Antibody variants against a DUF35 domain-containing protein

The target was a DUF35 domain-containing protein from Alphaproteobacteria. Its site consisted mostly of loops bearing cysteines, histidines and acidic residues, with a few adjoining strand positions.

Target sequence: MPVPDATGPDQIFQRALTNGEIMLPRCDDCGAYHFFPRVLCPHCHGTAISWHPASGKGRVHTTTVVRQKPERGGDYNVCVVELEEGVRMMSRVEGIAPGDIVIDMAVTAFVGEAEGQPAVLFKPVEV

Starting antibody Fv: VH: QITLKESGPTLVKPTQTLTLTCTFSGFSASSSKFGVSWIRQPPGKALEWLALILARDYKRNNPSLKSRLTVTKDTSKNQVVLTMTNMDPVDTATYYCARHRPKNGFAYWGQGTLVTVSS VL: DIQMTQSPSSLSTSVGDRVTITCRASQGIHKDLAWYQQKPGKAPKLLIYEASNLRSGVASRFSGSGSGTDFTFTISSLQPEDVATYFCQQNARQSITFGQGTKLEIK

Predicted starting complex, target first:
């Protein structure tokens, strides 16, 4: 069955994630990518939005450690990652101790899981 | 066929205000895909983007020139007007208007007009 | 503010040679880069957009590659009519900046 006619931009993004794809909205009028997905470009207010595969390349913009008891999963990071396209996402970096994550660290995006749903997560670039 | 042409004074004294007009054809100032940028080039130097105007009167100026720039459009005449205040000899350059389509680069340029700022 | 640095600033080589010009962006710009040719007294001519897409009507000896911060422009076999200054230009993050140019001459 095709997707319903009233498919919103968040639904487009989320459906791509369930297929293992990270898709970013770009305004055809001003050329800027944006996140969170919207029906109007937040920069120029244009309505001509097209969807593009993300490069997956990013750098840690900000990071913090959330302290949590070991029986609840232990400490974890929360970070803002800036993608090469110029958008920023709140997420976390997996595969590294939360305290070892630093600003400007190079990371690669992948589709993982958060709170039982597909999500964009990040991992360090292998040296 | 898309064309653009710059017009205005070729000699301006320091402190004066420059007004340049871009007259274009082959696309419409009322289109939702409308876009024009102004770009200058001092003799023998790099190109410098100045300002843009898109549909719905969306505008941006180069932040290094702050409030010196004003860009407007006249839809009925298919014209865009650039105003630049407080001209200085360092502003001597060839001034271009170009069709603004960011995804496709600047494919269509005017021939340019040399503006000399001298006392 | 995204700065574009071109290398080299000038280049002198022979007809038939392969020419390579590079541009580096101060921040990642994905593929939002264009290449222009400019001859004296003329407006710039767009050759390549989105890093690697050849504009219709531009000779196939011109090519571009790269993404992120490092970009390369190549002329596979230099022709006499290719004597010009070449510029890169980025249009990412609501920013528009040009490289300082590379002057290409024939020996």
């Amino acid at each position: 069955m095709p997707v319903p006619d009233a498919t919103g931009p968040d639904q487009i993004f989320q459906r791509a994630l369930t297929n293992g794809e990270i898709m970013l909205p770009r305004c055809d009028d001003c050329g800027a990518y944006h996140f969170f997905p919207r029906v109007l470009c937040p920069h120029c207010h244009g309505t001509a939005i097209s969807w593009h595969p993300a490069s997956g390349k990013g750098r840690v913009h900000t990071t913090t450690v959330v302290r949590q008891k070991p029986e609840r999963g232990g400490d974890y990071n929360v970070c803002v990652v800036e993608l090469e396209e110029g958008v920023r996402m709140m997420s976390r970096v997996e595969g590294i101790a939360p305290g070892d994550i630093v600003i400007d660290m190079a990371v690669t995006a992948f589709v993982g899981e958060a709170e039982g749903q597909p999500a964009v997560l990040f991992k360090p670039v292998e040296v | 066929q898309i064309t653009l042409k710059e017009s205005g004074p070729t000699l301006v004294k320091p402190t004066q205000t420059l007004t340049l007009t871009c007259t274009f054809s082959g696309f419409s100032a009322s289109s939702s895909k409308f876009g024009v940028s102004w770009i200058r080039q001092p003799p023998g130097k790099a190109l410098e983007w100045l300002a843009l105007i898109l549909a719905r009167d969306y505008k941006r100026n180069n932040p290094s020139l702050k409030s010196r720039l004003t860009v407007t459009k006249d839809t009925s005449k298919n014209q865009v007007v650039l105003t630049m205040t407080n001209m200085d000899p360092v502003d001597t350059a060839t001034y271009y208007c170009a069709r603004h389509r960011p995804k496709n680069g600047f494919a269509y340029w005017g021939q340019g007009t040399l503006v000399t700022v001298s006392s | 503010d995204i700065q574009m640095t071109q290398s080299p600033s000038s280049l002198s080589t022979s007809v038939g040679d392969r020419v390579t010009i590079t541009c580096r962006a101060s921040q990642g710009i994905h593929k939002d880069l264009a290449w222009y040719q400019q001859k004296p007294g003329k407006a710039p001519k767009l050759l390549i957009y989105e890093a690697s897409n050849l504009r219709s009507g531009v000779a196939s000896r011109f090519s571009g590659s790269g993404s992120g911060t490092d970009f390369t422009f190549t002329i596979s076999s230099l022709q006499p009519e290719d004597v010009a200054t070449y510029f890169c230009q980025q249009n990412a993050r609501q920013s528009i900046t040009f490289g300082q140019g590379t002057k290409l001459e024939i020996k």

All structures and outcomes here were computed predictions, untested by experiment. Numbering runs sequentially along each chain. Binder residues are marked HC or LC, for heavy or light chain, and unmarked residues belong to the target. Each candidate was built on and compared with the best design so far, the template.

We began with HC Leu54 to Tyr and LC Arg93 to Asn, and predicted binding was much weaker. The leucine had rested against Cys30, and the arginine had paired with Glu82. Crowding or a lost salt bridge could have been responsible, but the candidate could not be placed reliably.

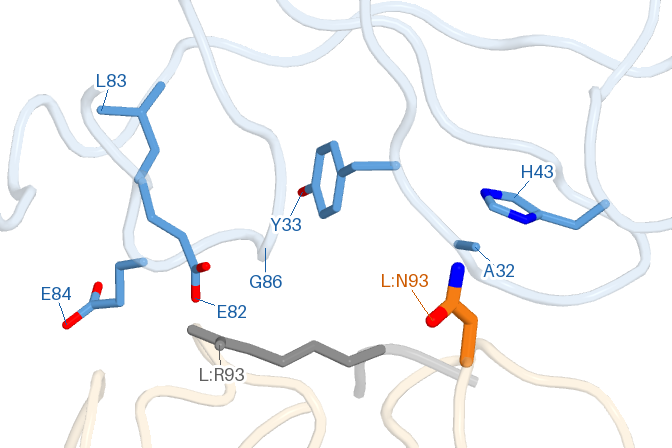
LC Arg93 to Asn, overlaid on the template's pose near Glu82 and Gly86, with the old side chain gray, the new one orange and target residues blue. Each close-up shows one of several predicted models, with close polar atoms joined by dashes; the text follows the consensus of the predictions, so the two can differ.

HC Pro102 to Ala with LC Asn91 to Asp was predicted to be deleterious. The proline had lain along Asp29, Cys30 and Gly31, while the asparagine had no lasting contact. The new pose was too uncertain to explain the result.

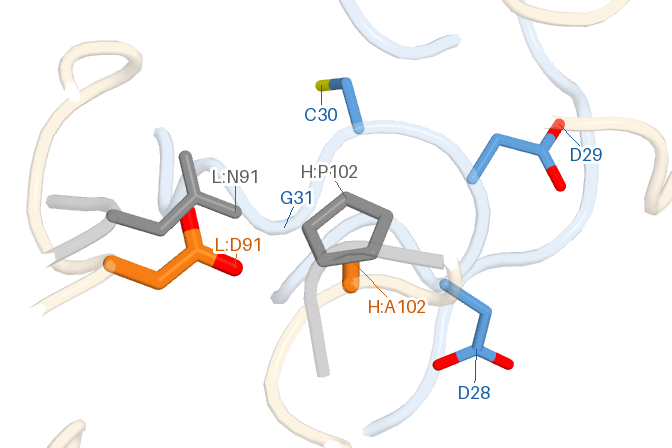
HC Pro102 to Ala and LC Asn91 to Asp, with the target's Asp28 through Gly31.

With LC Asp32 to Tyr and LC Glu50 to Gln, the modelled interaction got much weaker. Both acids had formed salt bridges with Arg26, so neutralizing them together probably removed an anchor, although no dependable pose emerged.

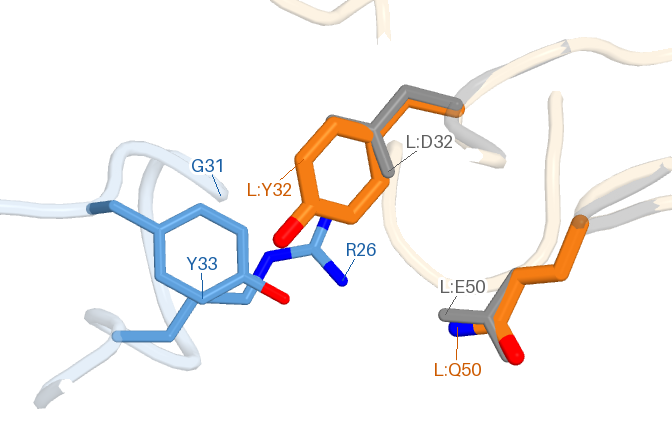
LC Asp32 to Tyr and LC Glu50 to Gln, overlaid on the template's pose near Arg26 and Tyr33.

The candidate carrying HC Tyr58 to Thr and HC Pro102 to Ala was superior by the score and became the template. Both smaller residues touched less, threonine keeping Cys44 and alanine keeping Cys30. Elsewhere, HC Lys33 gained a salt bridge to Asp29 as HC Lys103 lost one to Asp28. Removing proline may have let its loop settle differently, but neither change could be credited alone.

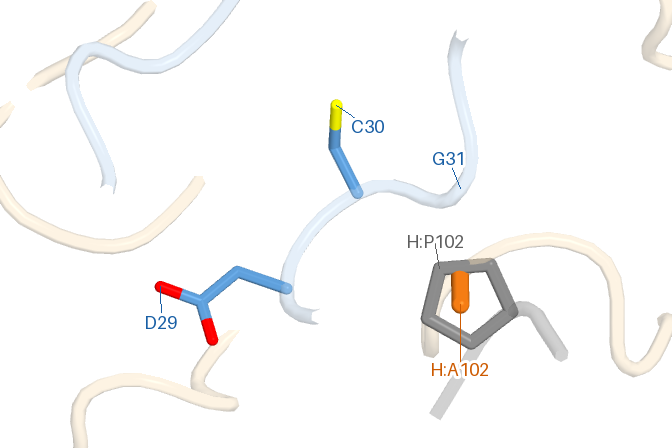
HC Pro102 to Ala beside Asp29, Cys30 and Gly31.

Next came HC His100 to Tyr and LC Asp32 to His, which made predicted binding stronger and were carried forward. The aspartate had by now lost steady contact, whereas the new histidine hydrogen-bonded to Arg26 and Tyr33 and lay against both and His52. The new tyrosine only grazed Asp29. The ring at LC position 32 plausibly suited its flat neighbours, though the whole pose also shifted.

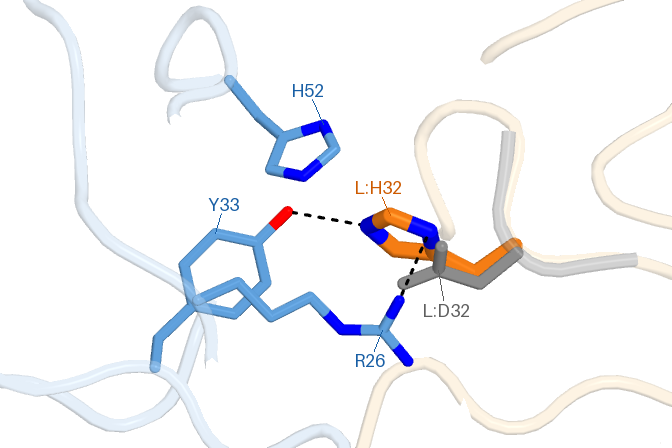
LC Asp32 to His among Arg26, Tyr33 and His52, with the earlier binder overlaid on the new pose.

HC Arg101 to Lys with LC Asn91 to Leu was predicted to be strongly deleterious. The arginine's salt bridge to Asp29 gave way to a glancing contact, while the leucine preserved a backbone hydrogen bond to Arg26. Positive charge alone apparently could not replace arginine's reach and forked tip.

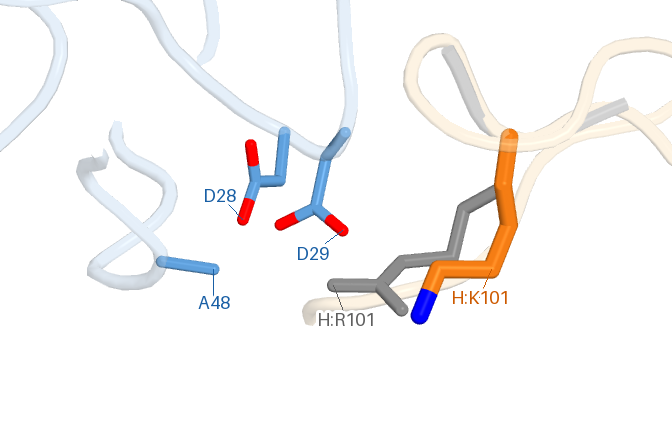
HC Arg101 to Lys near Asp28 and Asp29.

After HC Ser32 to Lys and HC Ala102 to Ser, predicted binding was much weaker. The lysine stayed peripheral. The new serine kept alanine's backbone hydrogen bonds to Asp28 and Asp29 and added a bond to Gly31, while HC Arg56 lost its bond to Cys44. These contacts did not explain so large a decline.

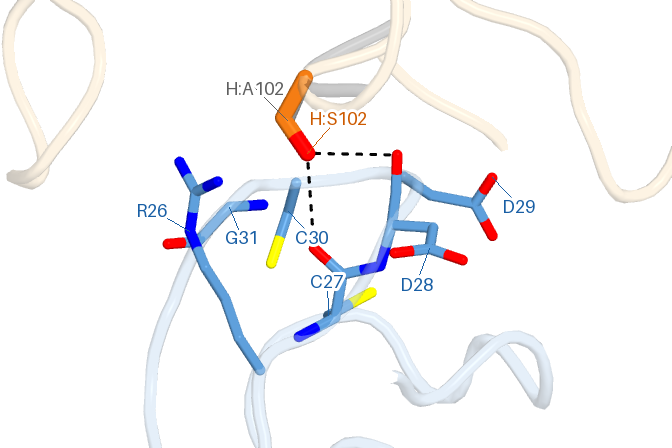
HC Ala102 to Ser beside the target's Arg26 through Gly31.

Combining HC Arg101 to Gly with LC His30 to Ile weakened the modelled interaction. Glycine gave up the Asp29 salt bridge, and the next two binder residues lost their backbone bonds to the target loop, suggesting that arginine had held them in register. Isoleucine also lacked histidine's hydrogen bonds to Pro53 and Glu85.

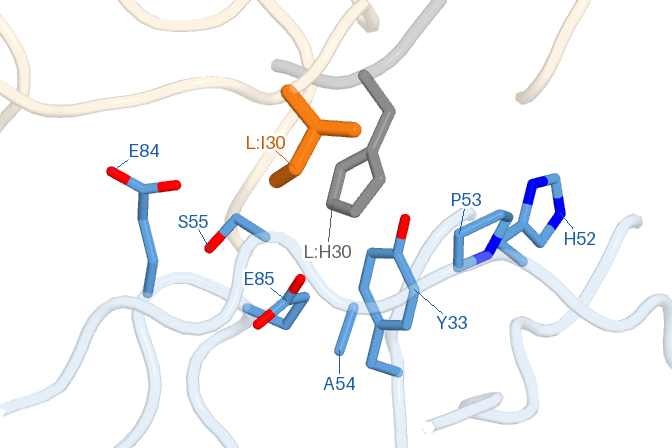
LC His30 to Ile near Tyr33, Pro53 and Glu85.

HC Arg56 to His with LC Glu50 to Asp was predicted to be neutral, so the template stayed. Histidine still touched His45 but made no bond to the Cys44 backbone, and the shorter acid no longer reached Arg26. Both lost contacts seemed dispensable here.

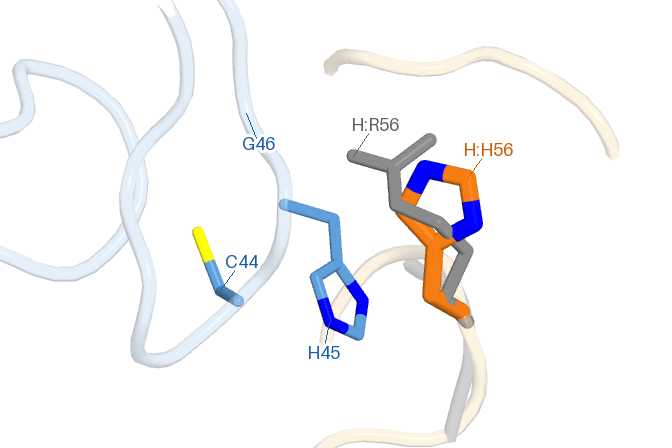
HC Arg56 to His beside Cys44 and His45.

With HC Leu54 to Val and HC Arg56 to Lys, predicted binding was about the same, and neither was kept. Valine retained the Cys30 contact, and lysine lay against Cys44 and His45 without arginine's hydrogen bond. Similar chemistry apparently sufficed.

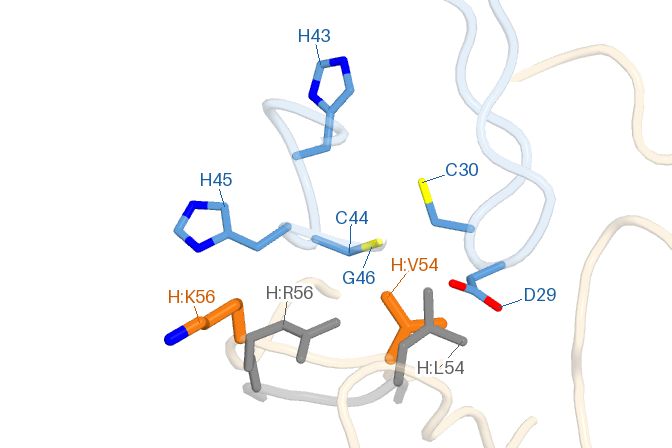
HC Leu54 to Val and HC Arg56 to Lys near Cys30, Cys44 and His45.

The pairing of LC His32 to Phe and LC Asn91 to Asp was inferior by the score. Phenylalanine kept histidine's three neighbours but not its hydrogen bonds, and aspartate kept the backbone bond to Arg26. Contacts with Cys30, Cys44 and Glu85 loosened elsewhere, leaving the cause unresolved.

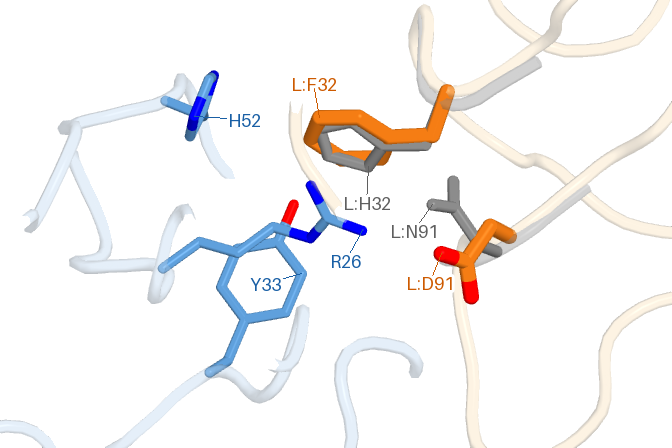
LC His32 to Phe and LC Asn91 to Asp with Arg26, Tyr33 and His52.

For HC Arg56 to Asn and HC Thr58 to Tyr, the modelled interaction got weaker. Asparagine held the Cys44 backbone but left His45, while tyrosine extended threonine's Cys44 contact to Cys30 and His43. Uncovering His45 may have outweighed the added packing.

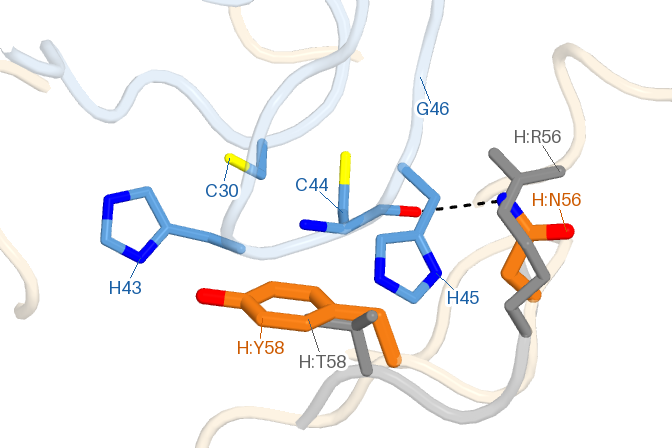
HC Arg56 to Asn and HC Thr58 to Tyr near Cys30, His43, Cys44 and His45.

HC Thr58 to Tyr with LC His32 to Phe was predicted to be beneficial, and this became the template. Tyrosine again spanned Cys30, His43 and Cys44. Phenylalanine lay against Arg26 and His52, and Arg26 gained a bond to the LC Ala92 backbone while losing its bridge to LC Glu50. Each change had appeared in an inferior candidate, so their earlier partners may have been the liability, or the two rings may have worked together.

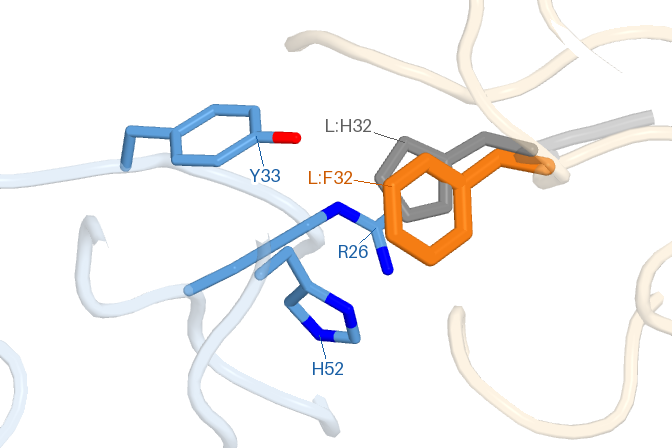
LC His32 to Phe among Arg26, Tyr33 and His52.

HC Leu54 to Arg and HC Tyr58 to Leu gave a candidate far inferior by the score. Both original residues had covered Cys30. Adding charge while removing a ring probably suited that patch poorly, but there was no trustworthy pose to inspect.

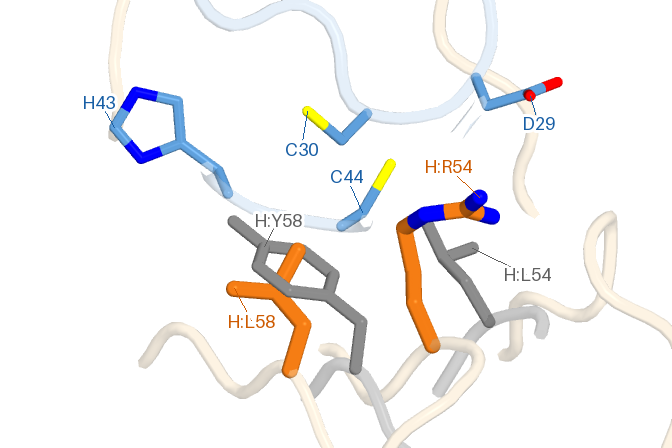
HC Leu54 to Arg and HC Tyr58 to Leu near Asp29, Cys30, His43 and Cys44.

Following HC Arg101 to Glu and LC His30 to Gln, predicted binding was much weaker. Glutamate lost arginine's hold on Asp28 and Asp29, plausibly through charge repulsion, and the neighbouring backbone bonds vanished as they had with glycine. Glutamine traded Pro53 for Tyr33 and Glu85.

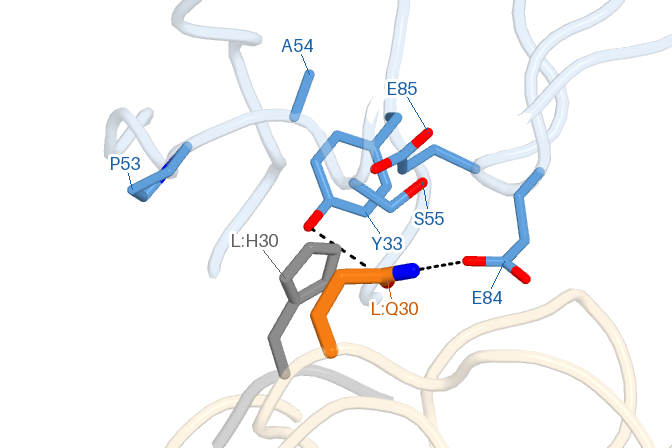
LC His30 to Gln near Tyr33, Pro53 and Glu85.

HC Leu54 to Ile with LC Gln27 to Tyr was predicted to be strongly deleterious. Isoleucine added a Cys44 contact, and tyrosine bonded to the backbone of Glu84, a residue glutamine had only brushed. However, HC Arg101 slipped off Asp28, LC Ala92 lost its Arg26 bond, and LC Arg93 stopped resting on Glu84. Those losses may have mattered more.

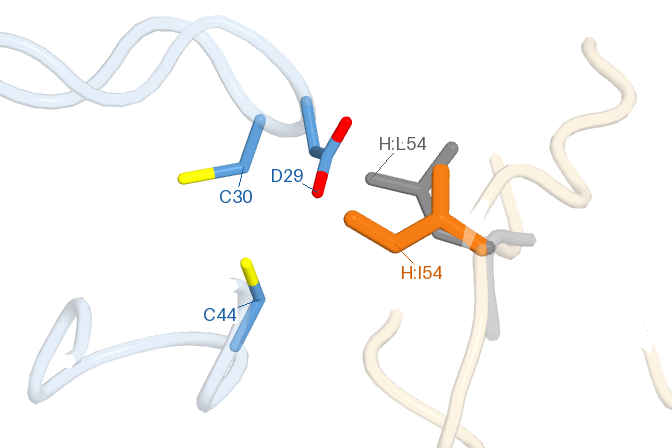
HC Leu54 to Ile beside Asp29, Cys30 and Cys44.

With HC Ser32 to Gly and HC Arg56 to Tyr, the modelled interaction got far weaker. Glycine, like serine, hardly met Asp29, and tyrosine kept His45 without the Cys44 bond, a loss tolerated earlier. HC Arg101 again left Asp28 and LC Ala92 lost its Arg26 bond, suggesting a wider disturbance.

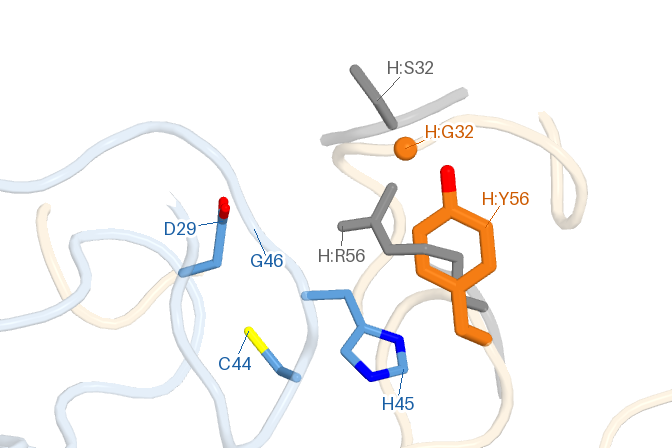
HC Ser32 to Gly and HC Arg56 to Tyr near Asp29, Cys44 and His45.

The best design overall came from HC Thr58 to Tyr with LC His32 to Phe. Its net changes from the start were HC His100 to Tyr, HC Pro102 to Ala and LC Asp32 to Phe. Its predicted binding was much stronger than the starting antibody's, with moderate confidence in the interface.

Its sequence: VH: QITLKESGPTLVKPTQTLTLTCTFSGFSASSSKFGVSWIRQPPGKALEWLALILARDYKRNNPSLKSRLTVTKDTSKNQVVLTMTNMDPVDTATYYCARYRAKNGFAYWGQGTLVTVSS VL: DIQMTQSPSSLSTSVGDRVTITCRASQGIHKFLAWYQQKPGKAPKLLIYEASNLRSGVASRFSGSGSGTDFTFTISSLQPEDVATYFCQQNARQSITFGQGTKLEIK

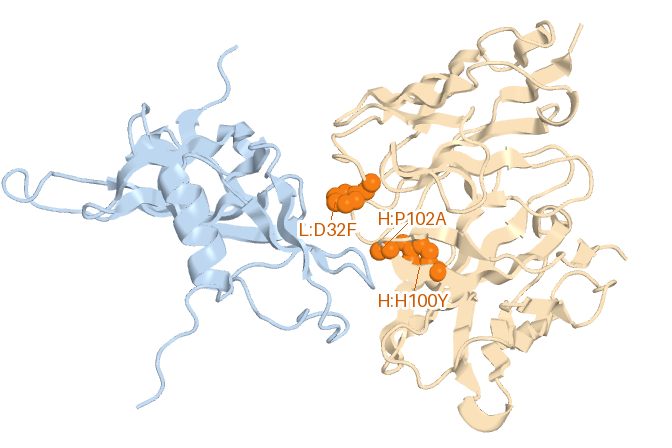
The whole final complex, with the target pale blue, the binder pale orange and side chains that differ from the start as orange spheres.

Taken together, the predictions favored arginine at HC 101 facing Asp29, followed by alanine at HC 102, whose backbone joined that of HC Lys103 in pairing with the target's acidic loop. They favored leucine, or perhaps valine, at HC 54 and tyrosine at HC 58 over the cysteines, with arginine, lysine or histidine at HC 56 against His45. Around Arg26, they favored an aromatic ring at LC 32 and backbone hydrogen bonds from LC 91 and 92, while LC Arg93 paired with Glu84.

Because changes came in pairs, the warnings were less certain. The predictions argued against replacing HC Arg101, putting a large or charged residue at HC 54, placing an acid at LC 91, and gaining peripheral contacts at the expense of those around Arg26, Asp28 and Asp29.